User: What is the starting design, and how does it sit on its target, a bacterial SCP2 domain-containing protein?
Target: MTAIDNNQEWSMGIIRKWFYRVRLALLMYGFAWVMRVAGMINREFSARLAETDFVFIMASKEDDTARYFQCANGRLRSGRRPIPRDFGLIWKDNQAGGRAMMDMLMGKPKALYRAVVNGVLLLEGDAKSIAWFMETVNRLNRVFRPKKKKAVHTEK
Starting binder: MNALLKASGLSPEQIAEVEKKFDEVFEEYGKSMFADIFVYAKTWTDDMTEEEEAAADAELDRKDDAFPEAILKILNLTYEKVQELAA

Predicted complex (target, then binder):
Amino acid sequence: MTAIDNNQEWSMGIIRKWFYRVRLALLMYGFAWVMRVAGMINREFSARLAETDFVFIMASKEDDTARYFQCANGRLRSGRRPIPRDFGLIWKDNQAGGRAMMDMLMGKPKALYRAVVNGVLLLEGDAKSIAWFMETVNRLNRVFRPKKKKAVHTEK
Amino acid sequence: MNALLKASGLSPEQIAEVEKKFDEVFEEYGKSMFADIFVYAKTWTDDMTEEEEAAADAELDRKDDAFPEAILKILNLTYEKVQELAA
Repeated sequence: MTAIDNNQEWSMGIIRKWFYRVRLALLMYGFAWVMRVAGMINREFSARLAETDFVFIMASKEDDTARYFQCANGRLRSGRRPIPRDFGLIWKDNQAGGRAMMDMLMGKPKALYRAVVNGVLLLEGDAKSIAWFMETVNRLNRVFRPKKKKAVHTEK
Repeated sequence: MNALLKASGLSPEQIAEVEKKFDEVFEEYGKSMFADIFVYAKTWTDDMTEEEEAAADAELDRKDDAFPEAILKILNLTYEKVQELAA
């Protein structure tokens, strides 16, 4: 009795739990790259990174899913190993955290604030560091969204 | 996931083949997900209606639902092969 009897162990619930874990890890990795690209293509964002000497983490309360983000000397380093942090963003669980990150990256209005109010995101750290992060996300979204431009049908 | 594959009696070669198929499915999901995110980040405008936003969210949800089903299919086909070899 092997593979067929083990089908219950591969229930859709187990697969979805694994999926949300790897999706969150992927979104955190992608966040590092989005910040790097923003620094490459936008002079104001690059200057902001150059002023920055912080380490922050994103982590999940559900498991050991985590990633650090280290801003130093105008460069962003990121990885999965634990390092000392200045502040943290702690997701309630992998599913809700991943959805909140998608919303944040899409630039949906107040995505980060809604995540905090709804208990999906816990911000750990002093108010200055948290305010820096929130402003950075706002600036990040503006880097990729054309200012004052209309929908595609108005731009030829 | 590796631990569950090992507990299921798969050989190291079978586990590697399954993990390669998982990686292929996951890579395509990741490309599609980030493509959608970047389209919305670049084209999000005052003109986007609530209906258009809901449609975009629904498509992301559809892709999220399709991924676990693709993984289950790979596992079921793999277990059928293991049973054939064990018979």

Model: All structures and binding outcomes here are computed, with none measured in an assay. The 87-residue minibinder makes most of its contacts through its second and third helices. These cover hydrophobic target patches running from Ile15 to Leu27 and from Met102 to Met106, while binder aspartates pair with target Arg23, Arg99 and Lys108.

User: Call the best design so far the incumbent. Is D57E a predicted gain, loss or neutral against it?

Model: Neutral. Glutamate keeps the salt bridges to target Arg99 and Lys108. It also avoids the nearby like charge of target Asp103, with no apparent benefit.

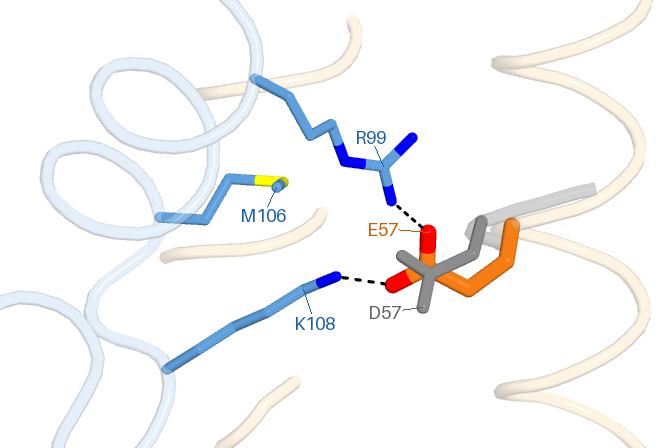
D57E near target Arg99, Met106 and Lys108, with the old side chain gray, the new one orange and target residues blue. In every panel, a dashed line is a polar contact in that particular model; a bond that most other predictions lack is treated as absent in the text.

User: My budget only covers improvements. Does F67L qualify?

Model: It doesn't; predicted binding drops sharply. Binder Phe67 lies against target Trp18 and Phe19, and the variant cannot be placed reliably. Leucine probably lacks the broad face that suits these aromatic rings.

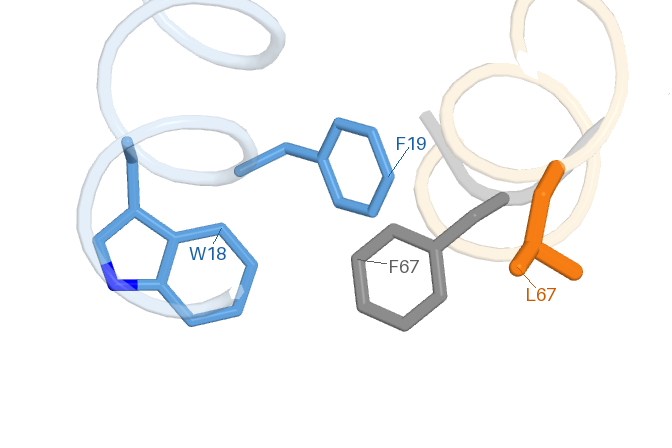
F67L overlaid on the earlier pose, beside target Trp18 and Phe19.

User: Is W44Y predicted to bind more tightly than the incumbent?

Model: No, far more weakly. Binder Trp44 rests against target Lys108, whereas tyrosine leaves the binding mode uncertain. That one contact doesn't explain so large a loss.

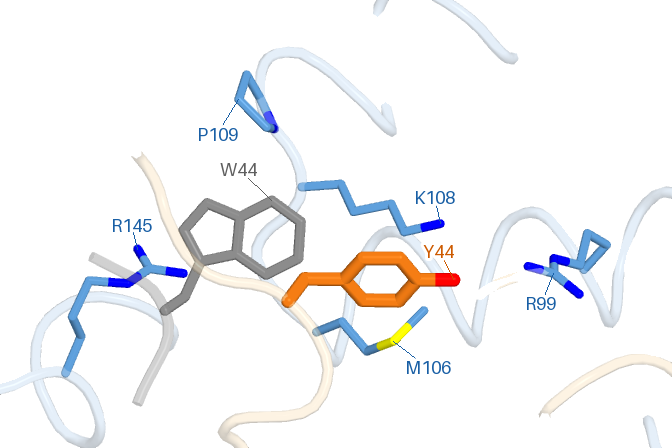
W44Y overlaid on the earlier pose, near target Lys108 and Arg145.

User: Should I prioritize W44T+D61Q+P68D?

Model: No, modelled binding falls. The binder shifts, and its Asp68 gains a salt bridge to target Arg23. However, Thr44 gives up the contact with target Lys108, and Gln61 the bridge to target Arg99. These losses may outweigh the new pairing.

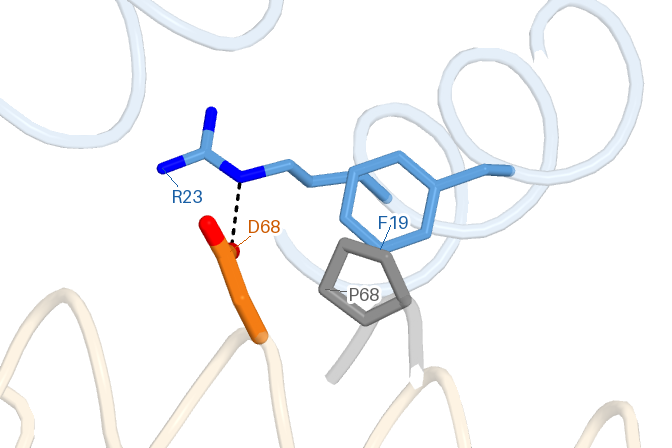
P68D by target Phe19 and Arg23, with the old binder overlaid on the new pose.

User: Can F38E+D57Q+L75W out-bind the incumbent?

Model: It is predicted to fall far short. Binder Trp75 adds a hydrogen bond to target Ser11, but the pose moves and Phe67 leaves target Trp18. Gln57 trades two salt bridges for a hydrogen bond to target Lys108. Position 38 has no steady contact either way, though charge there might disturb the binder's fold.

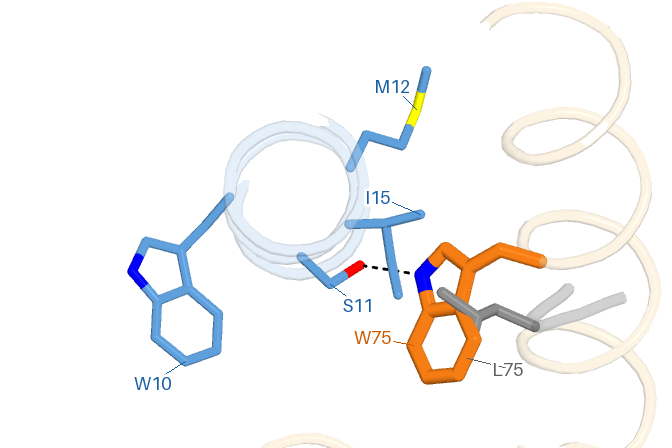
L75W among target Trp10, Ser11, Met12 and Ile15.

User: With only L4V+L60P+P68E changed, would binding stay the same?

Model: No, it is expected to decrease greatly, and no dependable pose emerges. Binder Leu4 normally meets target Trp10 and Ile14, Leu60 meets target Met102 and Met106, and Pro68 meets target Arg16 and Phe19. Proline at 60 could disrupt the third helix, though its effect isn't isolated.

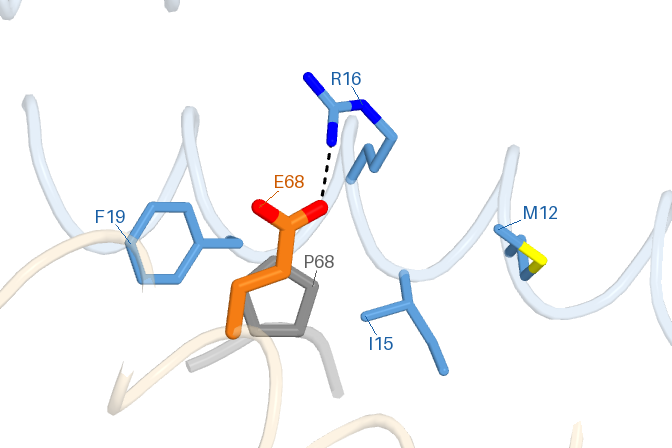
P68E near target Met12, Ile15, Arg16 and Phe19.

User: Gain, loss or neutral for F38I+T45V+D64Y+P68A?

Model: A large predicted loss, with no trustworthy placement. Binder positions 38 and 45 have no steady target contacts to lose. Tyr64 removes the salt bridge to target Arg23 and may crowd target Phe19, while Ala68 offers that ring little surface.

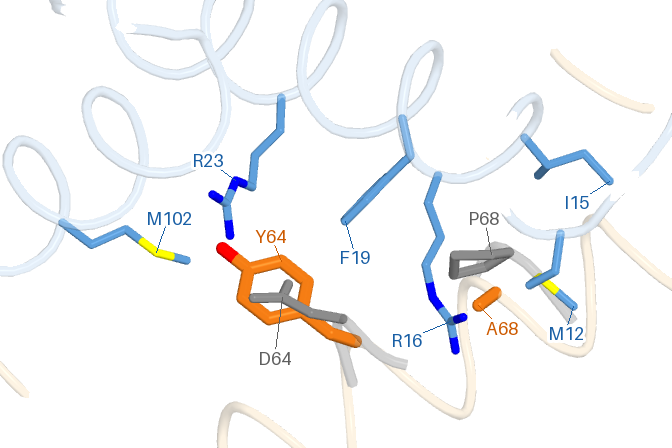
D64Y and P68A overlaid on the earlier pose, near target Arg16, Phe19 and Arg23.

User: Does M33V+D57N+D64A+F67L earn a place in my budget?

Model: No, computed binding plunges and the pose is unresolved. Binder Met33 reaches target Arg23, Leu26, Leu27 and Met102, probably too wide a span for valine. Two salt-bridging aspartates also go, and F67L is already damaging alone.

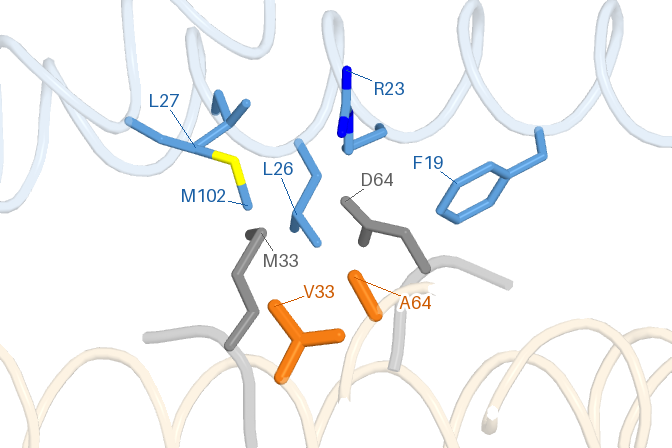
M33V and D64A overlaid on the earlier pose, near target Phe19, Arg23 and Leu27.

User: Does M33E+I37Q+A41Q+P68L bind more tightly?

Model: No, the prediction is much weaker, without a settled pose. Binder Met33 and Ile37 cover a greasy surface including target Leu27, Met102 and Leu105, where burying polar groups is probably costly. The contributions of Gln41 and Leu68 can't be separated.

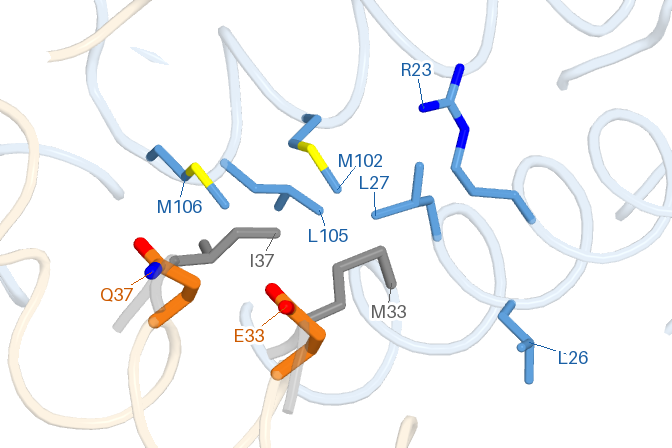
M33E and I37Q facing target Leu26, Leu27, Met102 and Leu105.

User: Is W44M one to prioritize?

Model: Yes, predicted binding rises, and it becomes the incumbent. Binder Met44 leaves target Lys108 and only grazes target Arg145, while binder Glu53 gains a salt bridge to target Arg114. A flexible side chain may let this end settle better than a ring does.

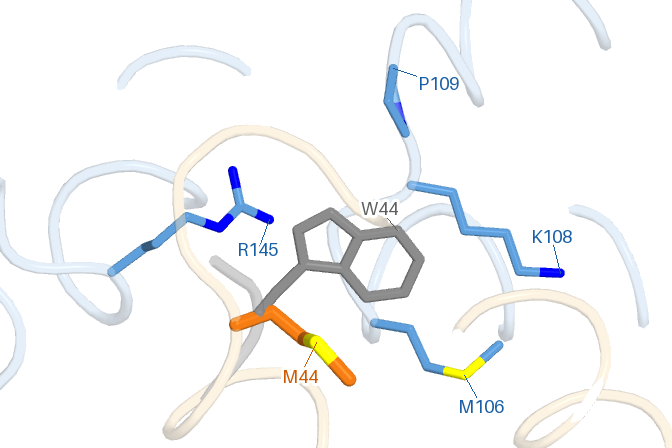
W44M near target Met106, Lys108, Pro109 and Arg145.

User: Can F26L+G30A+K42Q+P68I beat that?

Model: It can in the predictions, and all four mutations carry forward. Binder Ile68 adds target Met12 to proline's contacts, and Ala30 makes a fuller contact with target Leu26. Binder Leu26 retains target Val22 and Leu26, and Gln42 meets target Pro146. Better hydrophobic fit is plausible, as are steadier helices without glycine and proline, but the credit is shared.

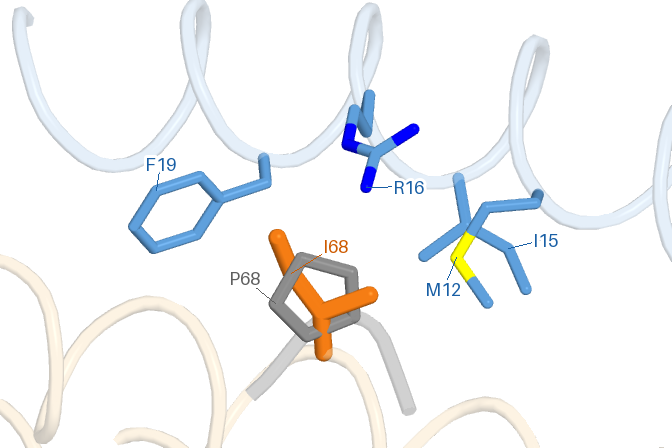
P68I among target Met12, Ile15, Arg16 and Phe19.

User: If T45G+D64N+D65E were the only difference, would binding hold level?

Model: No, modelled binding increases, making this the incumbent. Binder Glu65 gains a salt bridge to target Arg16, while Asn64 loses the one to target Arg23 but stays against target Phe19. Glycine may free the binder's loop, since backbone hydrogen bonds now join Met44 to target Arg145 and Asp46 to target Gly107.

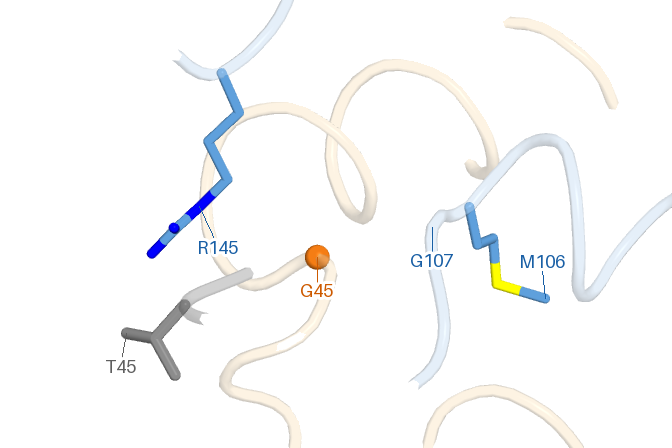
T45G by target Met106, Gly107 and Arg145, with the old binder overlaid on the new pose.

User: How would you label Y40L+I68L+L72Q+L75F?

Model: A large computed loss. Binder Leu40 still touches target Met106 and Phe75 still touches target Ile15. Leu68 loses target Met12, and polar Gln72 moves there from target Ile15. The binder's loop also loses its bonds to target Gly107 and Arg145. No single cause stands out.

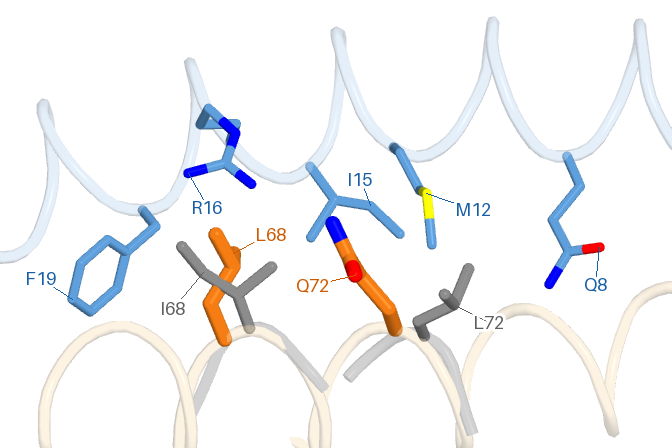
I68L and L72Q near target Met12, Ile15, Arg16 and Phe19.

User: Does D57S qualify as an improvement?

Model: It doesn't; predicted binding goes down. Serine replaces the salt bridge to target Lys108 with a hydrogen bond, and loop contacts with target Gly107 and Arg145 disappear. Since glutamate is tolerated earlier, negative charge probably matters here.

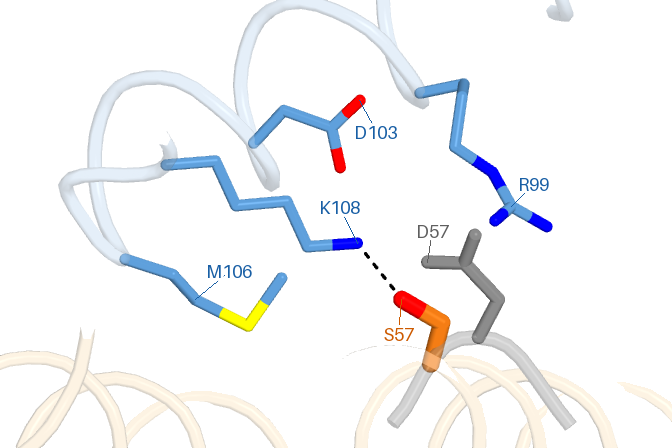
D57S near target Arg99, Asp103, Met106 and Lys108.

User: Is S8L+A41S+L77D a tighter binder?

Model: No, expected binding is essentially unchanged, so the incumbent stays. Binder Leu8 reaches target Ile4, Ser41 adds target Arg145 alongside Met106, and position 77 remains off the interface. These gains may offset lost loop bonds to target Gly107 and Arg145.

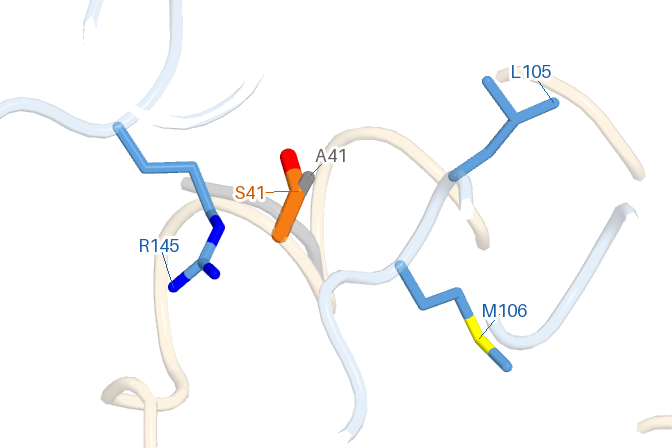
A41S beside target Leu105, Met106 and Arg145.

User: Should L4F+S8F+M44Q+E53Q be a priority?

Model: No, predicted binding falls. The phenylalanines add no new target partners. Binder Gln53 loses the salt bridge to target Arg114, and Gln44 the backbone hydrogen bond to target Arg145, either of which could contribute.

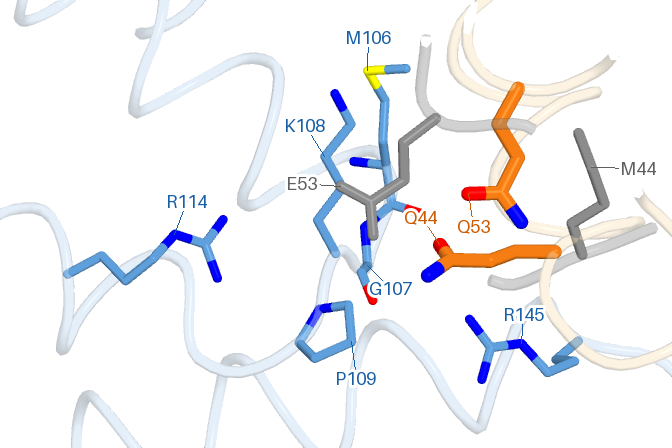
M44Q and E53Q near target Lys108, Arg114 and Arg145.

User: Can F67H outdo the incumbent?

Model: No, it falls short in the predictions. Histidine keeps target Phe19 but loses target Trp18, and the pose shifts. Together with F67L, this suggests the site needs a ring that is both large and hydrophobic.

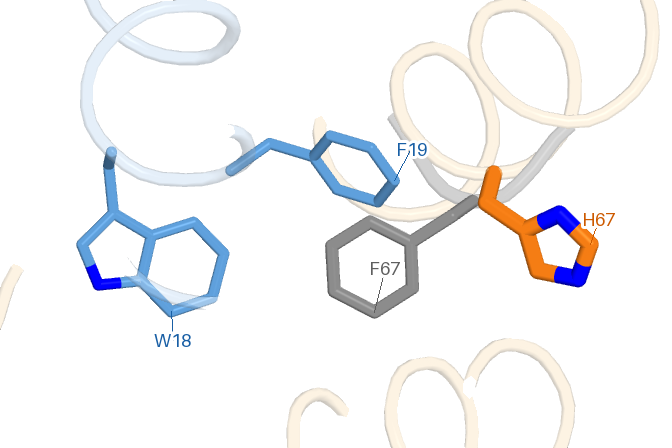
F67H beside target Trp18 and Phe19.

User: Would L26N+A30F+D47E+E65K leave binding as it is?

Model: No, computed binding decreases steeply, and the pose becomes uncertain. Binder Asn26 puts a polar group by target Val22, and Phe30 may crowd target Leu26. Lys65 would face target Arg16 with a like charge, while Glu47 lengthens the partner of target Arg145. Their separate effects are unknown.

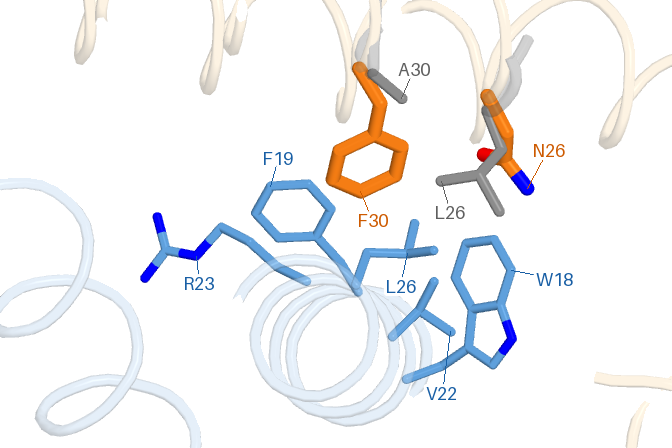
A30F and L26N near target Val22, Arg23 and Leu26.

User: Which design comes out best, and what does this target want?

Model: The best carries F26L+G30A+K42Q+W44M+T45G+D64N+D65E+P68I. It has a confidently modelled interface and is predicted to bind far better than the start.
Final binder: MNALLKASGLSPEQIAEVEKKFDEVLEEYAKSMFADIFVYAQTMGDDMTEEEEAAADAELDRKNEAFIEAILKILNLTYEKVQELAA

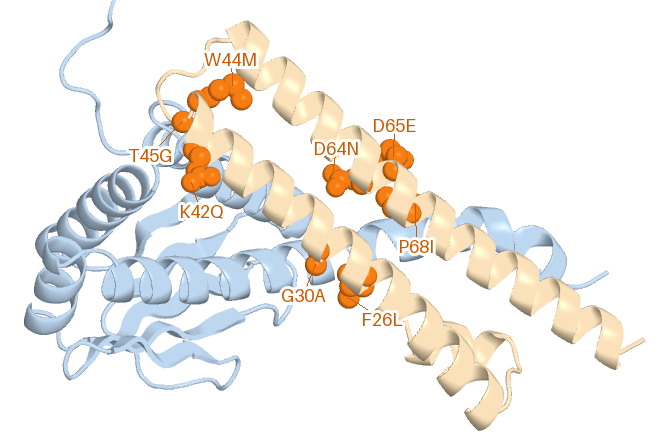
The final complex, with the target pale blue, the binder pale orange and mutated side chains as orange spheres.

The predictions favor hydrophobic coverage bordered by acids. The clearest evidence supports phenylalanine at binder position 67, against target Trp18 and Phe19, an acid at 57 for target Lys108, and methionine over tryptophan or tyrosine at 44.

Combined mutations give less direct support for nonpolar binder residues at 26, 33, 37, 60 and 68, with a small alanine at 30. They also favor glycine at 45 and acids at 53 and 65, facing target Arg114 and Arg16. The favored design keeps binder Asp47 and Asp61 paired with target Arg145 and Arg99.

The predictions argue against shrinking Phe67 or neutralizing Asp57 and, more tentatively, against polar groups on the hydrophobic patches, proline at 60 or positive charge at 65.